The target is the leucine-responsive regulatory protein from Pseudomonadota.

Target sequence: MMSIDEVDRKLLARLKIDGRASVTTLSGVLGLARGTVQSRLTRLIEARVIKRFTVELNAPEAHDLVCAVMMIEVRGNTANSVQKALQRMPEITSLHRTCGVWDLVVEIETTNLVEFDGILARIRELPGVSNSETCPLLRQIG

Starting nanobody binder, numbered sequentially along the chain: DVQLQASGGGSVQAGGSLRLSCVASQNVFGNNLAGWYRQVPGSQRERVALIFLKQTGYAGSVEGRFTISRDNAKNSIYLQMNNLKPEDSAVYYCRADYRRDYWGQGTQVTVSS

Folding the sequences together gives this model.
């Protein structure tokens, strides 16, 4: 298991804010030599501590998405089979096990209401799903 | 428990118009997926129109002719059906996806040539 020190954590924290920050910018902000920044960044990427760089859109297409969180209750011995079925659904962007009344929580993202209705139905029809609750995600604040 | 009551169906000549109403016993349409479906005997129920927040969606066969709307103050959704065709004849059901599926009892629409 790769050890991440305080320098690495500061570098990662800054990249979470500005993923296109140059080595020069990172060097200045963090008070580190450019070679140190480059060496640390290369190591973090090669070790897959940084999985990928991506973009966060503020485009109209992102605002037209239908987004929701769905909490799912499953019958005791079916959680693994339901989980596997959910993992095959591309509309599901996040899947977690939980404890308490609910067993699974998923995030759903679709491009239109017909797809949204269809994915809700498919989830509820999975063998073992006994109850569910869907909460729309209106506007991202953070 | 949530009850949905559909109304506004009837008989009309081709080219005519009807407005369907669906009243809920509590506020379930505001922030939830809702819509209208229709069924001809012997066939599966088909999606006609959906509404969710600011977005609407329609079956291709009714797009441009039907309009879904919502009135949160009256706990209601509506389906305005214009330029009706004989193939629009069906029982129309309203639906609300409020934690689970709730369905209205249906209202018959009959369009004659």
């Amino acid at each position: 298991m790769m050890s991440i020190d305080e320098v690495d954590r500061k570098l990662l924290a800054r990249l979470k804010i500005d993923g296109r920050a140059s080595v020069t910018t990172l060097s200045g902000v963090l008070g580190l030599a450019r070679g140190t920044v480059q060496s640390r960044l290369t190591r973090l990427i090669e070790a897959r501590v940084i999985k990928r760089f991506t973009v966060e859109l503020n485009a109209p297409e992102a605002h037209d998405l239908v987004c929701a969180v769905m909490m799912i209750e499953v019958r005791g011995n079916t959680a693994n089979s339901v989980q596997k079925a959910l993992q095959r659904m591309p509309e599901i962007t996040s899947l977690h096990r939980t404890c308490g009344v609910w067993d699974l929580v998923v995030e759903i993202e679709t491009t239109n209401l017909v797809e949204f209705d269809g994915i809700l139905a498919r989830i509820r029809e999975l063998p073992g799903v006994s109850n569910s609750e869907t909460c729309p995600l209106l506007r991202q604040i953070g | 428990d949530v009850q949905l009551q559909a109304s506004g169906g009837g008989s009309v000549q081709a080219g005519g118009s009807l407005r369907l109403s669906c009243v809920a016993s509590q506020n379930v349409f505001g922030n939830n997926l809702a819509g209208w479906y229709r069924q001809v005997p012997g066939s599966q129920r088909e999606r006609v129109a959906l509404i969710f927040l600011k977005q609407t969606g329609y079956a291709g066969s009714v797009e441009g002719r039907f309009t879904i709307s919502r009135d949160n103050a009256k706990n209601s959704i509506y389906l305005q059906m214009n330029n009706l065709k004989p193939e629009d004849s069906a029982v129309y059901y309203c639906r609300a996806d409020y934690r689970r599926d709730y369905w209205g009892q249906g209202t018959q629409v009959t369009v004659s040539s």

All structures and binding effects described here are predicted by computation and have not been measured in the laboratory.

## Design 1: L50R and D101F

The first reference is the starting nanobody, in which L50 of CDR2 rests against target L113 and V114, and D101 of CDR3 forms a salt bridge with target R124. The computed result for L50R with D101F is much weaker binding, and the reference stands. The variant has no reliably predicted binding mode. Arginine brings a charge to a nonpolar patch and phenylalanine removes an ion pair, so either edit could be responsible.

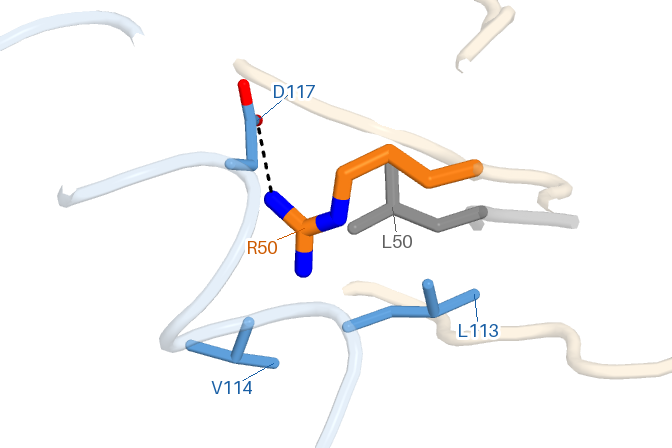
L50R is shown near target L113, V114 and D117, with the old side chain in gray, the new one in orange and target residues in blue. Here and below, any dashes link polar atoms that lie close in one sampled model; the text counts only contacts that most of the models share.

## Design 2: L50F and Q55W

L50F and Q55W place aromatic rings at two CDR2 positions that touch target L113, with L50 also reaching V114. Against the reference, the computed outcome is strongly negative for binding, and neither edit is kept. The binder cannot be placed on the target with confidence. Both rings suit a nonpolar surface chemically, but one or both may be too bulky for the space.

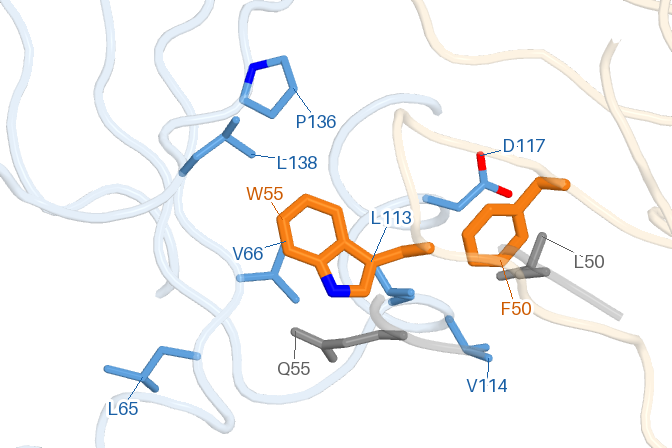
Q55W and L50F are shown with target L65, V66, L113, V114, D117, P136 and L138.

## Design 3: R95D and D97V

In CDR3, R95 forms a salt bridge with target D117 while lying near the like-charged R124, and D97 pairs with R124. When R95D and D97V are introduced into the reference, predicted binding is weakened, so both are dropped. The geometry of the complex is uncertain. The edits remove both ion pairs, and an aspartate at position 95 would probably repel target D117.

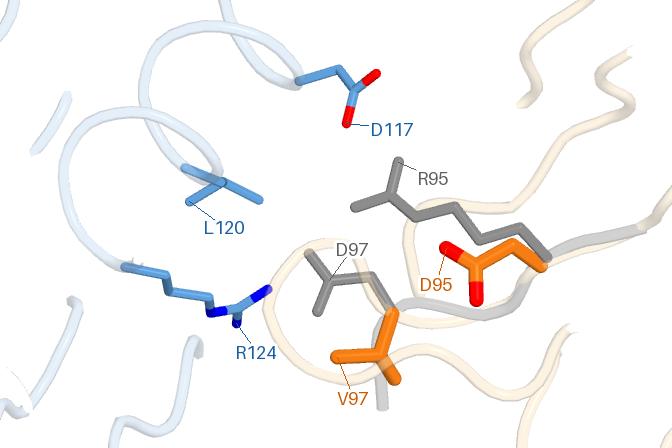
D97V and R95D are overlaid on the reference pose beside target D117, L120 and R124.

## Design 4: L50N and T56R

L50N makes the binder's contact with target L113 and V114 polar, and T56R replaces a CDR2 residue that only grazes L113. The calculation gives weaker binding for the pair, and the reference is retained. No dependable pose emerges. Asparagine is a poor partner for aliphatic side chains, which could explain the loss, although the added arginine may also contribute.

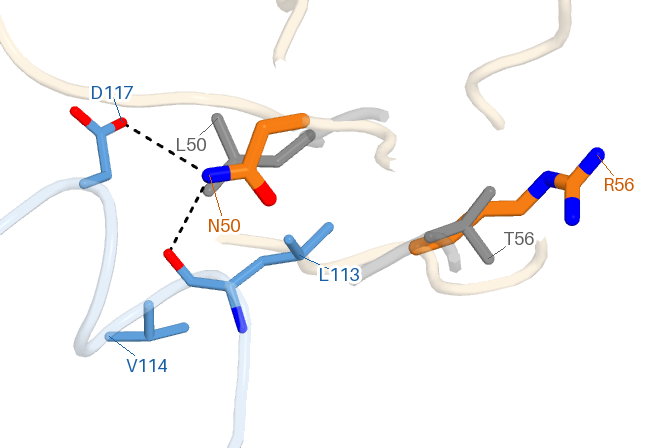
L50N and T56R are shown with target L113, V114 and D117.

## Design 5: G57Q and D97V

G57Q adds a side chain in CDR2 where glycine makes only marginal contact with target L113, and D97V removes the aspartate paired with target R124. Compared with the reference, the computed outcome is positive for binding, and this design becomes the new reference.

Q57 lies against target N112 and L113 and hydrogen-bonds to the backbone of L113 and V114. V97 only brushes R124, and framework residue R47 no longer packs against target D117. The glutamine amide plausibly satisfies exposed backbone groups where the target helix begins, though the two edits are not tested separately. The result does show that the D97 salt bridge is dispensable here, which casts more suspicion on R95D in design 3.

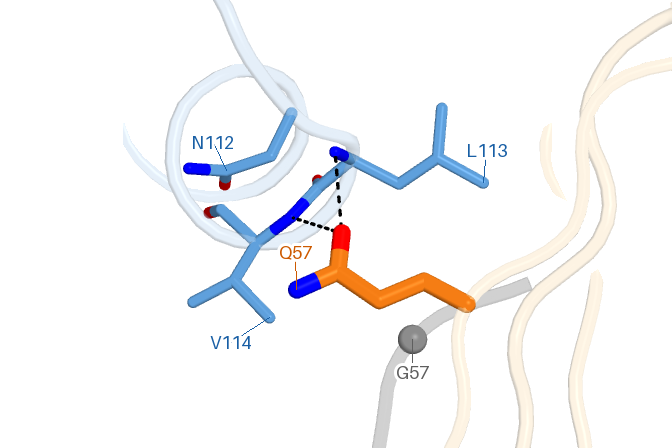
G57Q is shown with target N112, L113 and V114.

## Design 6: L53A

L53A shortens a CDR2 side chain that contacts target P136, in a strand, and L138, in a loop. When it is introduced into the reference, predicted binding is improved, and the edit is carried forward. A53 keeps the contact with P136 and gives up L138. Since less contact accompanies a better result, leucine may crowd this edge of the site, with alanine letting the loop settle more easily.

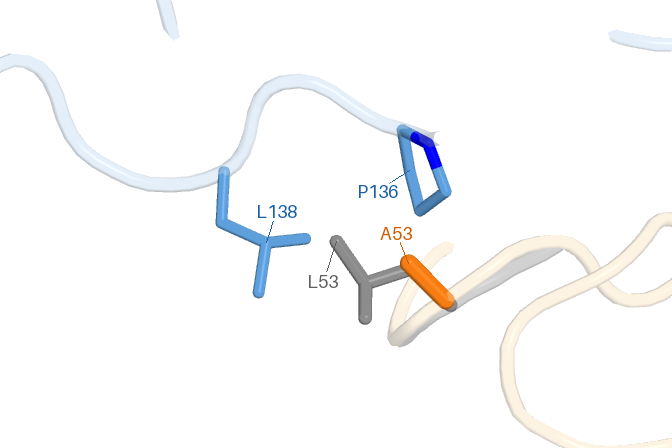
L53A is shown with target P136 and L138.

## Design 7: F52W

F52W enlarges the CDR2 ring that sits among target V66, A68, L113, F116 and P136, a nonpolar surface where helix and strands meet. The computed effect is weaker binding, and phenylalanine stays. W52 retains these partners and also reaches C135, so the contacts alone do not explain the decline. The larger indole may fit less comfortably, or its polar NH may lack a partner.

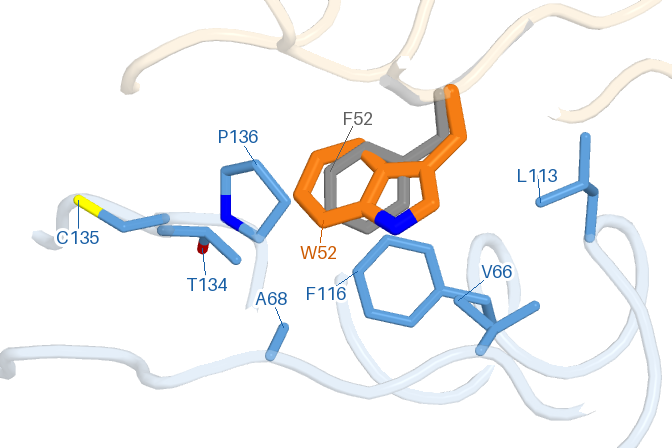
F52W is shown with target V66, A68, L113, F116, T134, C135 and P136.

## Design 8: L33I

L33I moves the branch point of a CDR1 side chain that rests against target D117. Relative to the reference, the computed outcome is negative for binding, and the edit is discarded.

I33 touches target F116 as well as D117, but other binder residues lose contacts: F52 with A68, Q57 with N112, and Y98 with E133. Binder R95 also moves close to the like-charged target R124. Branching nearer the backbone may shift the binder enough to outweigh the local gain.

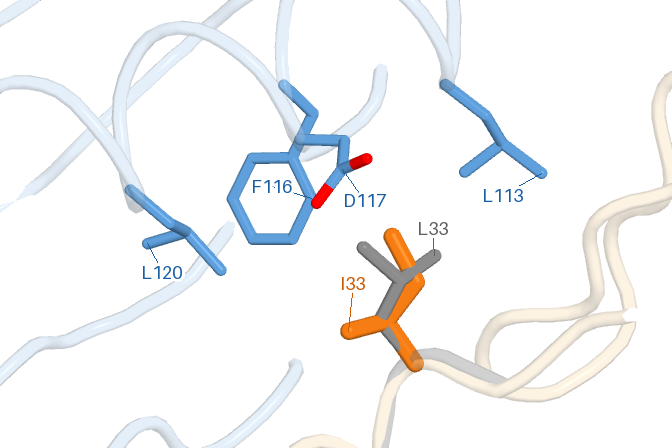
L33I is shown with target L113, F116, D117 and L120.

## Design 9: N32Y and A53L

N32Y enlarges a CDR1 residue in slight contact with target T134, and A53L restores leucine where alanine touches target P136. With both edits in the reference, predicted binding is greatly weakened, and neither is adopted. The placement of the binder becomes unreliable. Design 6 already favors alanine over leucine, but earlier designs bind in the model with L53, so the tyrosine probably adds a penalty of its own, perhaps by crowding the strand.

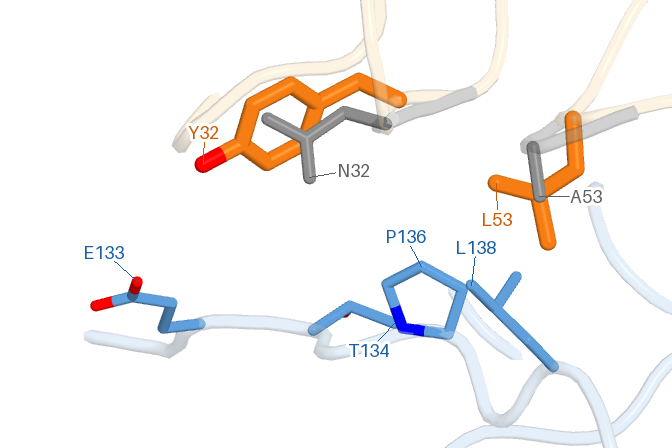
A53L and N32Y are shown with target E133, T134, P136 and L138.

## Design 10: V97Y and R100E

In CDR3, V97Y replaces a residue that skims target L120 and R124, and R100E reverses the charge of one with no persistent target contact. The pair is computed to bind more weakly, leaving the reference in place.

Y97 packs against target L120 and R124 and hydrogen-bonds to the backbone of A121, while E100 only grazes R124. These contacts look favorable and do not account for the result. A cost to the conformation of CDR3 is possible, but it cannot be assigned to either edit.

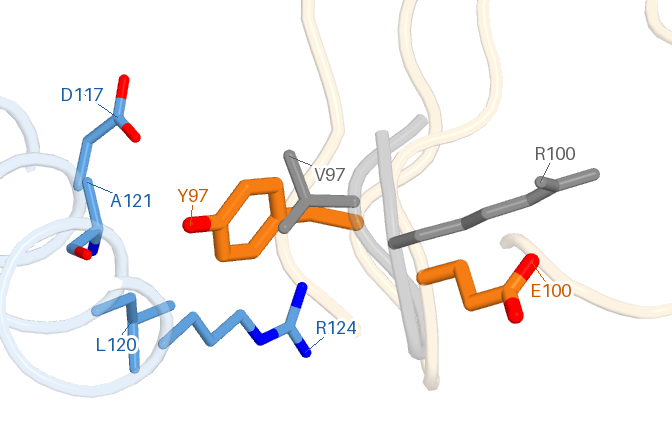
V97Y and R100E are shown with target D117, L120, A121 and R124.

## Design 11: G30E and Y98M

G30E alters a CDR1 position with no consistent target contact, and Y98M replaces a CDR3 ring that lies against target E133. Against the reference, the computed outcome is positive for binding, and both edits enter the new reference.

E30 still makes no lasting contact, whereas M98 forms a backbone hydrogen bond with target R124. Binder L33 gains packing against target F116 and L120, although R99 loses its salt bridge with E133 and R95 approaches the like-charged R124. The binder appears to settle toward the helix, exchanging an ion pair for nonpolar contact. The flexible methionine may allow this, but an indirect effect of E30 cannot be excluded.

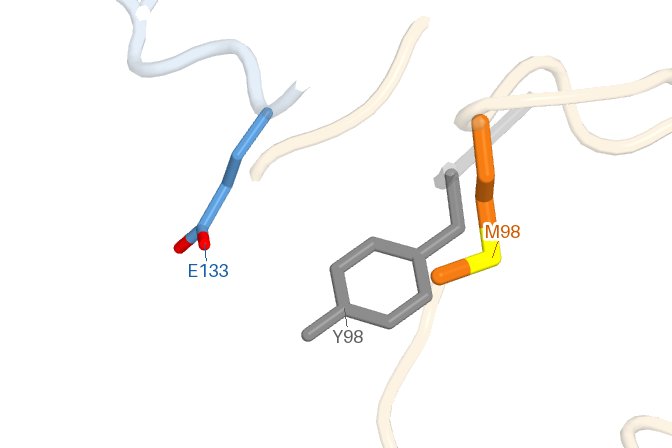
Y98M is shown with target E133.

## Design 12: T56V

T56V swaps a hydroxyl for a methyl group at a CDR2 position on the fringe of target L113. When it is introduced into the reference, predicted binding is essentially unchanged, and threonine is retained. V56 touches L113 just as lightly, which suggests that the position is too peripheral to benefit from a more nonpolar side chain.

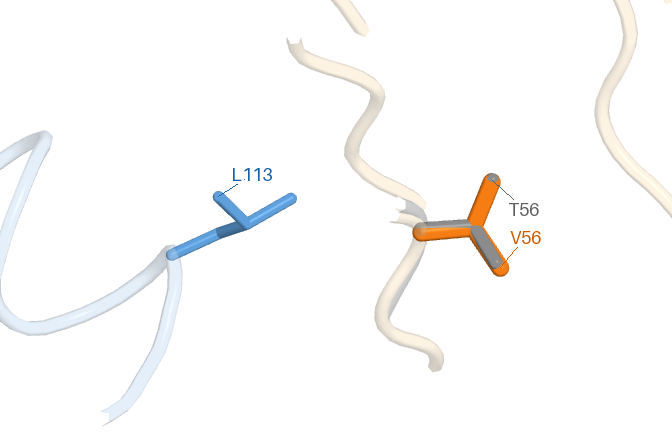
T56V is shown with target L113.

## Design 13: F52Y and A53R

F52Y adds a hydroxyl to the ring that now contacts target V66, A68, L113, F116, T134 and P136, and A53R replaces the alanine beside P136. The computed result is much weaker binding, and both edits are rejected. No trustworthy complex is obtained. The hydroxyl may be buried without a partner, and a long, charged arginine may not fit where alanine already outperforms leucine. Their contributions cannot be separated.

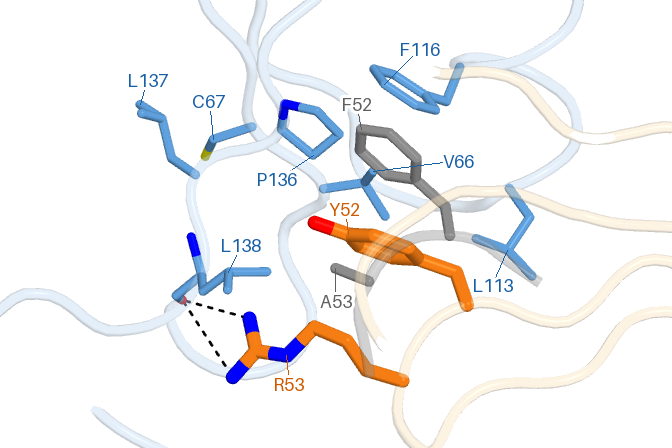
F52Y and A53R are shown with target V66, C67, L113, F116, P136, L137 and L138.

## Design 14: F52A and Q55Y

F52A removes the same ring from its nonpolar site. Q55Y replaces a glutamine that now hydrogen-bonds to the backbone of target D64 and L65 and packs against V66 and L113. Compared with the reference, the computed outcome is strongly negative for binding, so neither is kept.

A52 makes only faint contact with target L113 and P136. Y55 keeps the L65 hydrogen bond and packs against L65, V66 and L113, but loses the bond to D64. Binder N31 and A53 also lose contact with P136, and L33 with L120. The vacated ring site is a likely cause of this loosening, although the tyrosine may contribute.

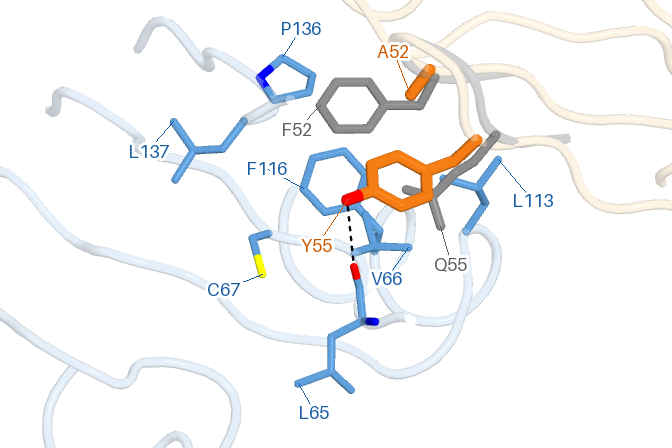
Q55Y and F52A are shown with target L65, V66, C67, L113, F116, P136 and L137.

## Design 15: L33I and L50I

L33I and L50I replace two binder leucines that face the target helix: L33 now contacts L113, F116, D117 and L120, and L50 contacts L113 and V114. When both are introduced into the reference, predicted binding is greatly weakened, and the leucines stay. The pose can no longer be defined reliably. L33I alone is unfavorable in design 8, and the larger loss here suggests that isoleucine may also fit poorly at position 50. Size and hydrophobicity are preserved, which points to side-chain shape.

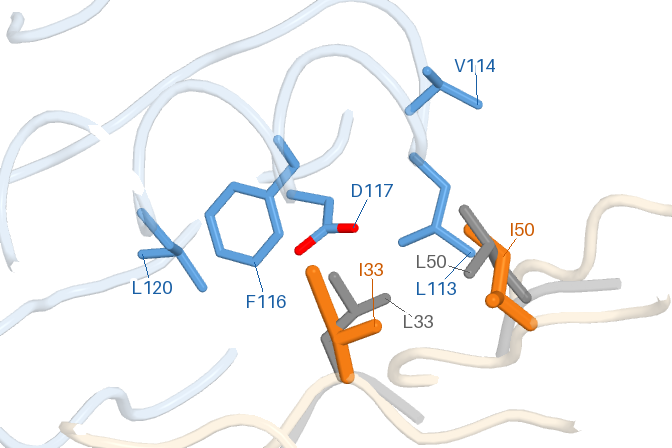
L33I and L50I are shown with target L113, V114, F116, D117 and L120.

## Final design

The best design overall is design 11, which carries G30E, L53A, G57Q, D97V and Y98M. It is predicted to bind far better than the starting nanobody, with a confidently modelled interface.

Final sequence: DVQLQASGGGSVQAGGSLRLSCVASQNVFENNLAGWYRQVPGSQRERVALIFAKQTQYAGSVEGRFTISRDNAKNSIYLQMNNLKPEDSAVYYCRAVMRRDYWGQGTQVTVSS

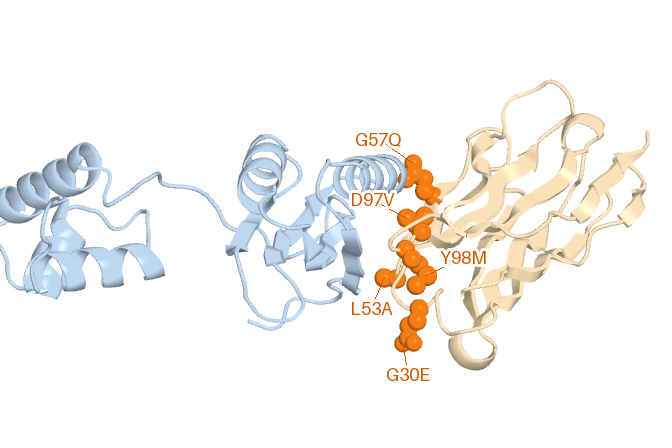
The final complex is shown with the target in pale blue, the binder in pale orange and the side chains that differ from the start as orange spheres.

## What the target wants from a binder

The predictions favor a closely fitted nonpolar core. Binder F52 occupies the surface around target V66, A68, L113, F116, T134 and P136, while L33 and L50 cover the helix from L113 to L120. Phenylalanine and leucine are the best side chains tried at these positions, although position 50 is only ever changed alongside another. Beside target P136, a small residue such as A53 is preferred.

Around this core, the favored design uses glutamines to reach the target backbone: Q55 at D64 and L65, and Q57 at L113 and V114. In CDR3 it keeps the salt bridges from R95 to target D117 and from D101 to target R124, and M98 adds a backbone hydrogen bond with R124. The ion pairs made by binder D97 and R99 appear expendable, and position 56 accepts threonine or valine.

The predictions argue against tryptophan at binder position 52, isoleucine at 33 and leucine at 53. Less directly, from paired edits, they discourage replacing L50, shrinking F52 or adding a hydroxyl to it, placing large aromatic rings at 32 or 55, putting arginine at 53, and removing the charges that face target D117 and R124 from 95 and 101. Extra contacts alone do not ensure better predicted binding, and the fit of the whole interface appears to matter more.